# Fitting a nanobody to the NtrC response regulatory domain

The nanobody covers a patch of helices and an adjoining loop on the response regulatory domain of *Bradyrhizobium* NtrC, where hydrophobic side chains lie among polar and charged ones. All structures and binding effects here are computed, and none is measured.

Target: SILVADDDTAIRTVLNQALSRAGYEVRLTGNAATLWRWVSQGEGDLVITDVVMPDENAFDLLPRIKKMRPNLPVIVMSAQNTFMTAIRPSERGAYEYLPKPFDLKELITIVGRAL

Starting nanobody: EVQLLESGGGLVQAGDSLRLSCAASGRTSDILAMGWFRQAPGKEREFVAAIILALGSTYYADSVKGRFTISRDNAKNTVYLQMNSLKPEDTAIYYCAADVNIDDFDNLREGDYQYWGQGTQVTVSS

Modelled complex:
Amino acid sequence: SILVADDDTAIRTVLNQALSRAGYEVRLTGNAATLWRWVSQGEGDLVITDVVMPDENAFDLLPRIKKMRPNLPVIVMSAQNTFMTAIRPSERGAYEYLPKPFDLKELITIVGRAL
Amino acid sequence: EVQLLESGGGLVQAGDSLRLSCAASGRTSDILAMGWFRQAPGKEREFVAAIILALGSTYYADSVKGRFTISRDNAKNTVYLQMNSLKPEDTAIYYCAADVNIDDFDNLREGDYQYWGQGTQVTVSS
Repeated sequence: SILVADDDTAIRTVLNQALSRAGYEVRLTGNAATLWRWVSQGEGDLVITDVVMPDENAFDLLPRIKKMRPNLPVIVMSAQNTFMTAIRPSERGAYEYLPKPFDLKELITIVGRAL
Repeated sequence: EVQLLESGGGLVQAGDSLRLSCAASGRTSDILAMGWFRQAPGKEREFVAAIILALGSTYYADSVKGRFTISRDNAKNTVYLQMNSLKPEDTAIYYCAADVNIDDFDNLREGDYQYWGQGTQVTVSS
């Protein structure tokens, strides 16, 4: 199953449809607190998260995810101009950075490799 | 209920540029993607370009890549098709379409859109 966090309802809808069509079970949330709860309960085989969420930045959340579940791949969706994330410590914990806008085919390919 | 209104068509000469607009009204929050299709006399309707509104991801038919650009203004619920270096072969009725479901990421090319405009004529003379 895939855990998806993004506070934009339209993006959640698009990702839900694309990933479900590719055969994946998907759970979606608009906030970091719910994502963390799922991860800490042992749910999910892959995380796809936006950087900015209303309650917490994904770069603050990522070290906690990796400490608890070091083998859980995390794909971070970023705004086009956040190239600085390639230099930061959070890069060491993310499976892949996916700058927006991105091709849905590219996302599905990356997801298949991570699982 | 979604209504689509195309504008910007006309008669131009080969090599010219033209910009089409498609304004969406009604339940626009349900729209996930918008696209352009075209139909020349005696031919089947063919895909031209599409954009996923929330992501900004764009898709083009091979015949228009590098010449046409699809863009969006989400605040106005409007998409645009900038058509550069027009050829007589681009002559067609251009239709705007809107999709509230994306059940395959390649589905945007197949024309299985739920809402369609009435079309706008583009004529390119040699």

Numbering runs sequentially along each chain, without an antibody scheme. Residues belong to the binder unless labelled as the target's.

## CDR2 and the hydrophobic patch

The first variant changes isoleucine 52 to proline, aspartate 103 to tyrosine and arginine 109 to serine. Ile52 rests against target Val14 and Leu104, Asp103 grazes target Arg21, and Arg109 has no lasting contact. Against the target, these substitutions make for a far worse predicted binder. No reliable binding arrangement emerges, perhaps because proline distorts CDR2.

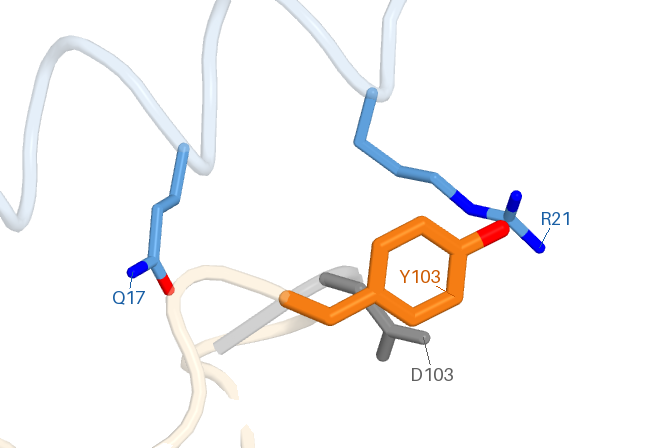
Aspartate 103 to tyrosine, overlaid on the earlier pose near target Gln17 and Arg21, with the old side chain gray, the new orange and target residues blue. Only one of the repeated predictions is pictured each time, with dashes for its possible hydrogen bonds; a bond that most other predictions lack is treated as absent in the text.

Next come isoleucine 52 to tryptophan, leucine 55 to isoleucine and isoleucine 102 to threonine. Both isoleucines touch target Val14, while Leu55 nestles among target Ile11, Phe102 and Leu104. With these changes, predicted affinity falls sharply. The docking becomes uncertain, suggesting that this patch needs matching shapes as well as hydrophobicity.

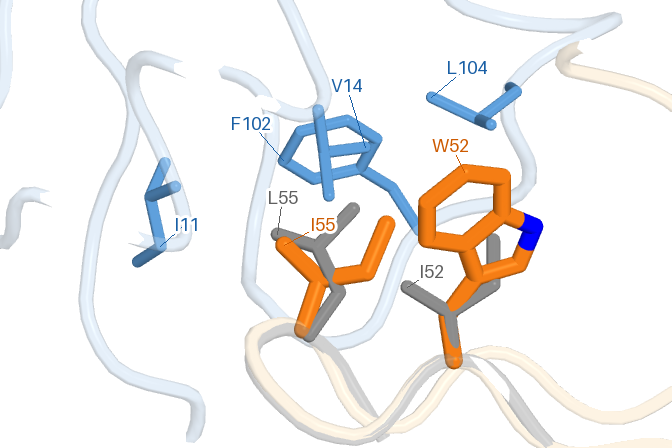
Leucine 55 to isoleucine and isoleucine 52 to tryptophan, overlaid on the earlier pose by target Ile11, Val14, Phe102 and Leu104.

Another variant combines alanine 54 to arginine, tyrosine 59 to methionine and aspartate 104 to tryptophan. Ala54 meets target Ala10 and Ile11, Tyr59 hydrogen-bonds to target Asp103 and the target's Leu104 backbone, and Asp104 has no regular partner. This binder is predicted to badly underperform the start. It finds no dependable position, possibly because arginine cannot fit where alanine sits.

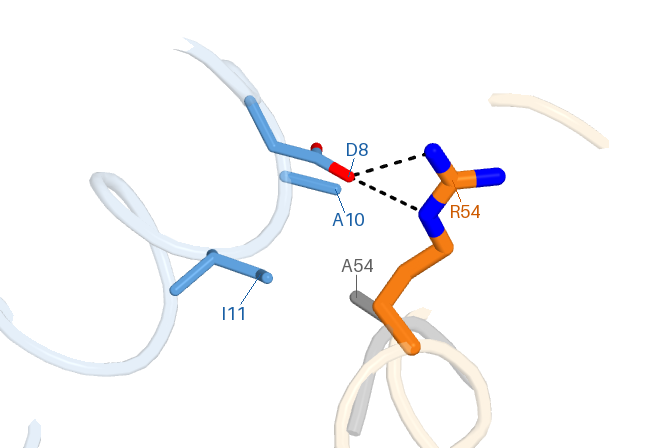
Alanine 54 to arginine beside target Asp8, Ala10 and Ile11.

## CDR3 and CDR1 along the helix

Now take valine 100 to threonine, asparagine 101 to isoleucine and leucine 108 to proline. Val100 and Asn101 brush target Gln17, while Leu108 makes no consistent contact. In the prediction, this combination seems favorable to binding, and it carries forward. Contacts at these positions stay the same and do not explain the gain.

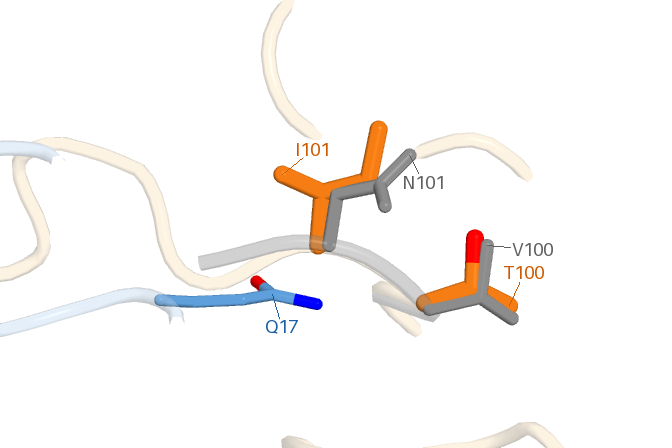
Asparagine 101 to isoleucine and valine 100 to threonine near target Gln17.

Onto that design go leucine 32 to glycine, aspartate 103 to tyrosine and phenylalanine 105 to tyrosine. Leu32 covers target Thr13 and Val14, Asp103's backbone hydrogen-bonds to target Arg21, and Phe105 leans on target Leu104. Together they make for a much worse modelled binder. The complex is ill defined; stripping away Leu32's side chain or adding a hydroxyl beside target Leu104 could spoil hydrophobic packing.

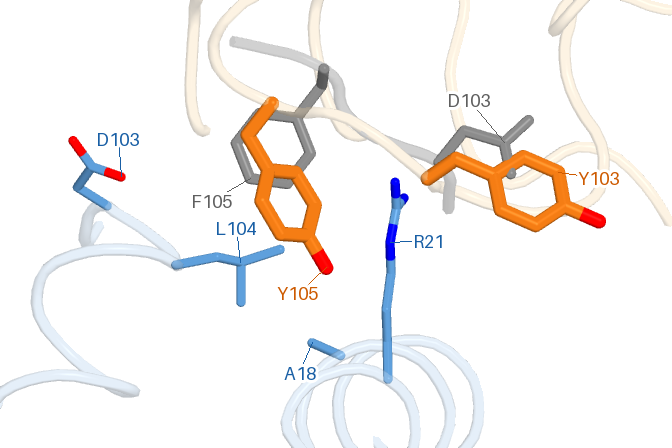
Phenylalanine 105 and aspartate 103 each to tyrosine, overlaid on the earlier pose near target Ala18, Arg21, Asp103 and Leu104.

Leucine 32 to arginine and isoleucine 101 to leucine alter the same CDR1 contact and a light touch on target Gln17. With this pair, expected affinity drops steeply. No clear fit remains, plausibly because a long, charged side chain suits target Val14 poorly.

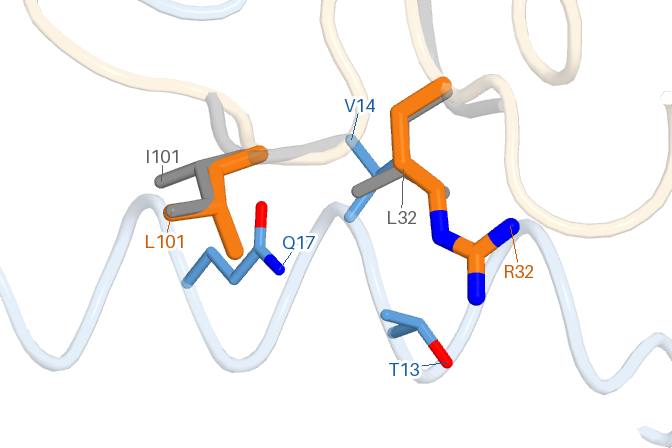
Leucine 32 to arginine and isoleucine 101 to leucine by target Thr13, Val14 and Gln17.

## Around the target's loop

Leucine 55 to lysine and tyrosine 59 to valine replace the residues against target Phe102 and Asp103, respectively. This binder is predicted to fall far short of the best design so far. Its placement is unreliable, and burying lysine's charge among hydrophobic residues is a likely cost.

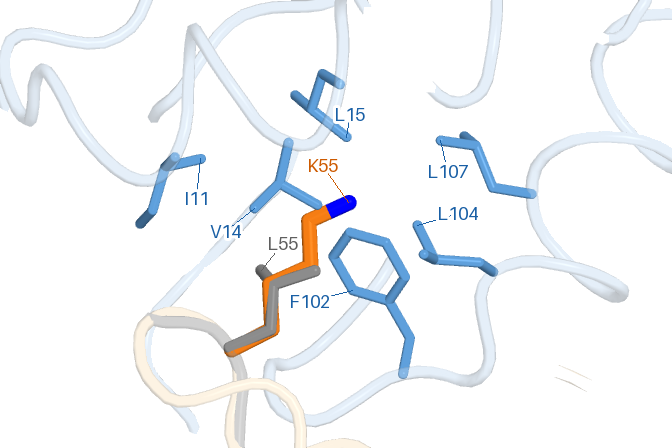
Leucine 55 to lysine, overlaid on the earlier pose among target Ile11, Val14, Phe102 and Leu104.

The next variant has leucine 32 to asparagine, tyrosine 59 to arginine and isoleucine 101 to valine, at positions facing target Val14, Asp103 and Gln17, respectively. The set appears strongly unfavorable to modelled binding. No convincing complex forms; polar asparagine may be a poor replacement for leucine, though its effect is not isolated.

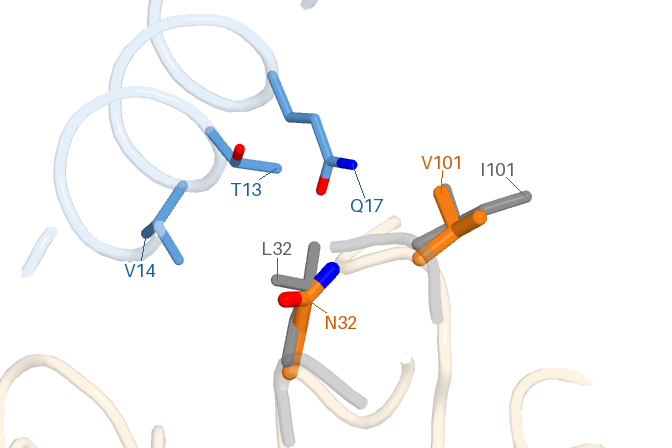
Leucine 32 to asparagine and isoleucine 101 to valine near target Thr13, Val14 and Gln17.

Tyrosine 59 to lysine and isoleucine 101 to leucine revisit the hydrogen bonds to target Asp103 and Leu104 and the glancing contact with target Gln17. They make for an essentially unchanged predicted binder and are not kept. Lys59 has no stable partner, Leu101 still brushes target Gln17, and Phe105 loses its contact with target Leu104. Tyr59's bonds thus look dispensable here, and the tolerance of Leu101 points to Arg32 as the problem in their earlier pairing.

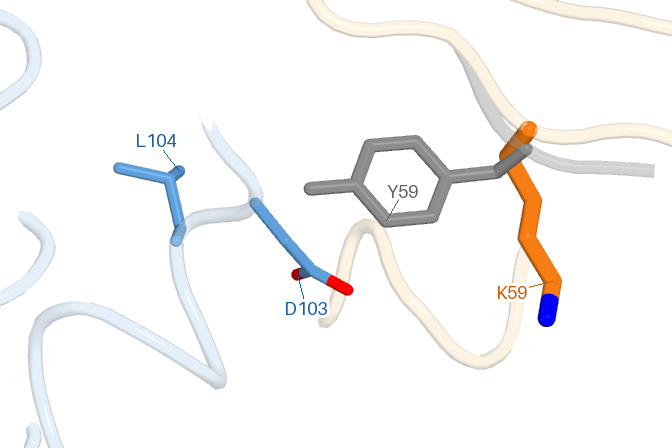
Tyrosine 59 to lysine beside target Asp103 and Leu104.

Then come leucine 55 to tyrosine, tyrosine 59 to arginine and threonine 100 to alanine. Leu55 and Tyr59 contact the target's loop, while Thr100 skims target Gln17. With these, computed affinity plunges. The binder has no settled position, perhaps because tyrosine is too bulky for the space Leu55 fills.

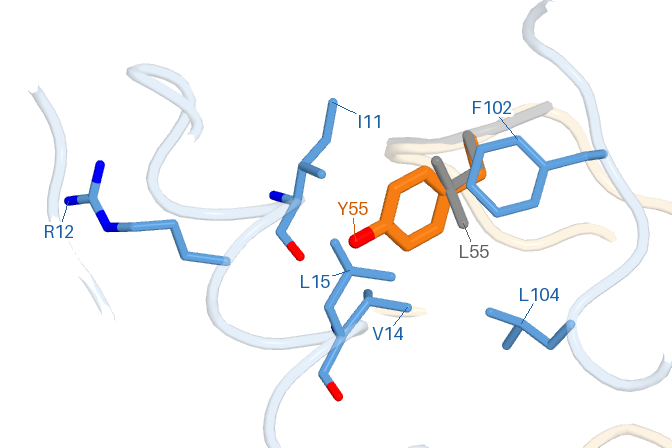
Leucine 55 to tyrosine, overlaid on the earlier pose among target Ile11, Val14, Phe102 and Leu104.

Alanine 54 to serine, aspartate 103 to glutamate and phenylalanine 105 to histidine change residues touching target Ile11, Arg21 and Leu104, respectively. This binder is expected to trail the best design so far by a wide margin. Its interface cannot be trusted, but making hydrophobic contacts more polar is a plausible cause.

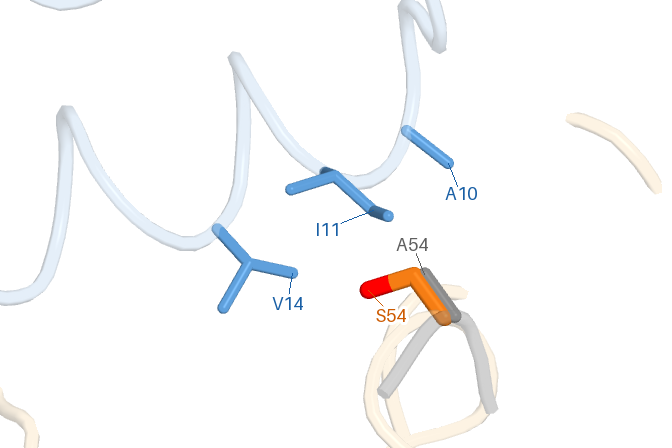
Alanine 54 to serine, overlaid on the earlier pose by target Ala10, Ile11 and Val14.

Consider serine 57 to tyrosine with isoleucine 102 to histidine. Ser57 hydrogen-bonds to the backbone of target Phe102; Ile102 lies on target Val14 while its backbone bonds to target Gln17 and Arg21. The pair seems highly unfavorable to predicted binding. The docking is unresolved, and either ring might crowd a close-fitting site.

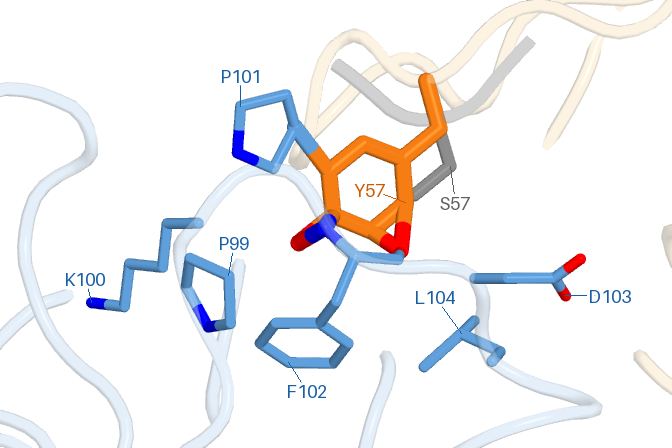
Serine 57 to tyrosine alongside target Pro99 through Leu104.

## CDR3 and the charged rim

Aspartate 104 to asparagine and arginine 109 to serine neutralize one residue grazing target Arg21 and another with no persistent contact. They make for a better predicted binder, and both carry forward. Neither position gains a contact, so the reason is unclear.

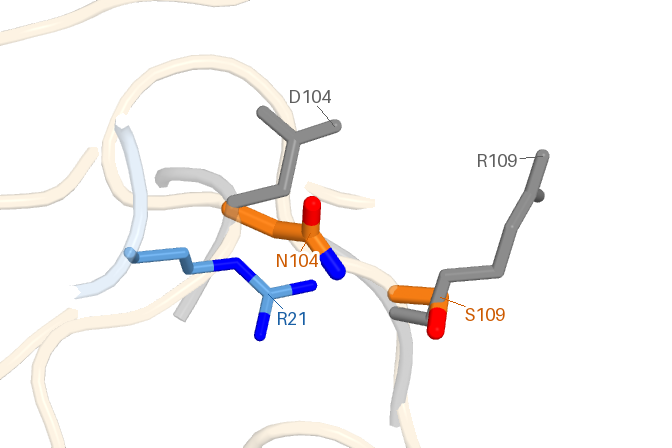
Aspartate 104 to asparagine and arginine 109 to serine, with target Arg21.

Next are threonine 100 back to valine, aspartate 103 to proline and glutamine 114 to asparagine. Thr100 skims target Gln17, Asp103 now forms a salt bridge with target Arg21, and Gln114 has no regular partner. With these, predicted affinity rises, and all are kept. The backbones of Val100 and Pro103 hydrogen-bond to target Gln17 and Arg21, respectively. Ile102 gains contact with target Ala18, while Phe105 loses target Lys105. Proline may hold the loop in a shape that more than repays the lost salt bridge.

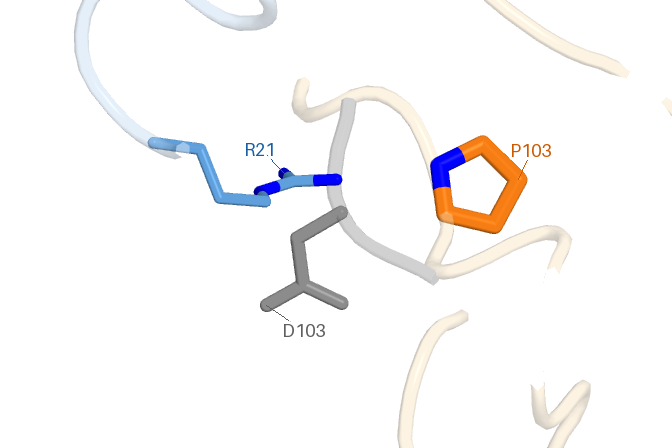
Aspartate 103 to proline beside target Arg21.

Valine 100 to serine, proline 103 to aspartate and asparagine 104 to aspartate alter that same stretch along target Gln17 and Arg21. This binder is predicted to greatly underperform the best design so far. Positions 100 and 103 lose their backbone hydrogen bonds, Asp104 has no lasting contact, and Ile102 leaves target Ala18. Loop shape seems to matter more here than negative charge near the arginine.

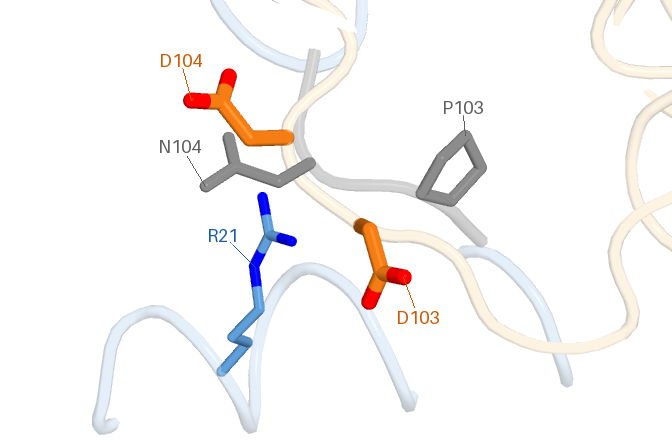
Proline 103 and asparagine 104 each to aspartate near target Arg21.

Leucine 32 to valine and aspartate 106 to tyrosine change the packing against target Thr13 and Val14 and a salt bridge to target Lys105. Placed in the best design so far, they seem favorable to predicted binding and are kept. Val32 retains only target Val14, while Tyr106 lies against target Lys105, now joined by Tyr59 and Phe105. Aromatic rings may suit the lysine's hydrocarbon stem, though neither substitution is tested alone.

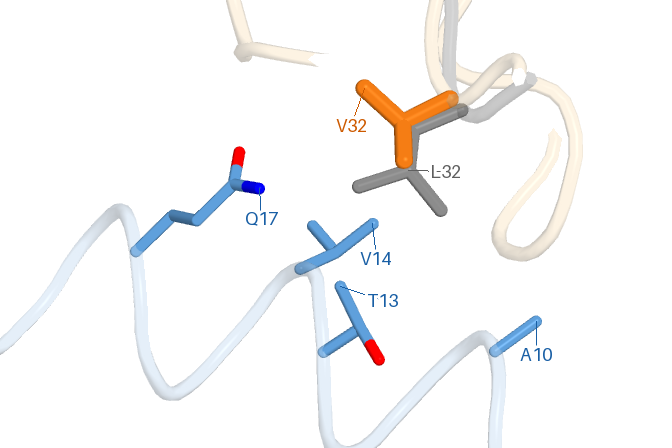
Leucine 32 to valine near target Ala10, Thr13, Val14 and Gln17.

## The whole interface

That variant is the best overall, with a confidently modelled interface and far better predicted binding than the start.

Final nanobody: EVQLLESGGGLVQAGDSLRLSCAASGRTSDIVAMGWFRQAPGKEREFVAAIILALGSTYYADSVKGRFTISRDNAKNTVYLQMNSLKPEDTAIYYCAADVIIPNFYNPSEGDYNYWGQGTQVTVSS

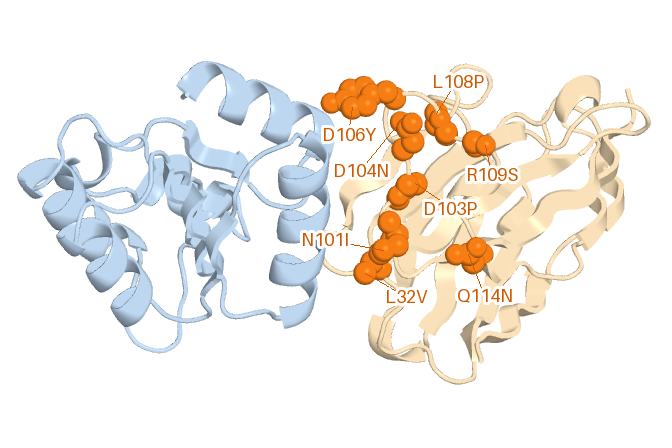
The final complex, with the target pale blue, the binder pale orange and side chains that differ from the start as orange spheres.

The predictions favor a closely fitted hydrophobic center: Ile52 and Leu55 around target Leu104, small Ala54 against target Ala10 and Ile11, and aliphatic residues at 32 and 102 on target Val14. Small, polar Ser57 bonds to the target's loop. In CDR3, they favor Val100, Ile102 and Pro103 presenting their backbones to target Gln17 and Arg21, with aromatics at 105 and 106 against target Lys105. Tyr59 joins those rings, although lysine is tolerated there in an earlier design.

The predictions disfavor added bulk, charge or polarity in the hydrophobic center, and trading CDR3's backbone bonds for acidic side chains near target Arg21. Because every variant combines substitutions, these preferences for individual positions remain inferences.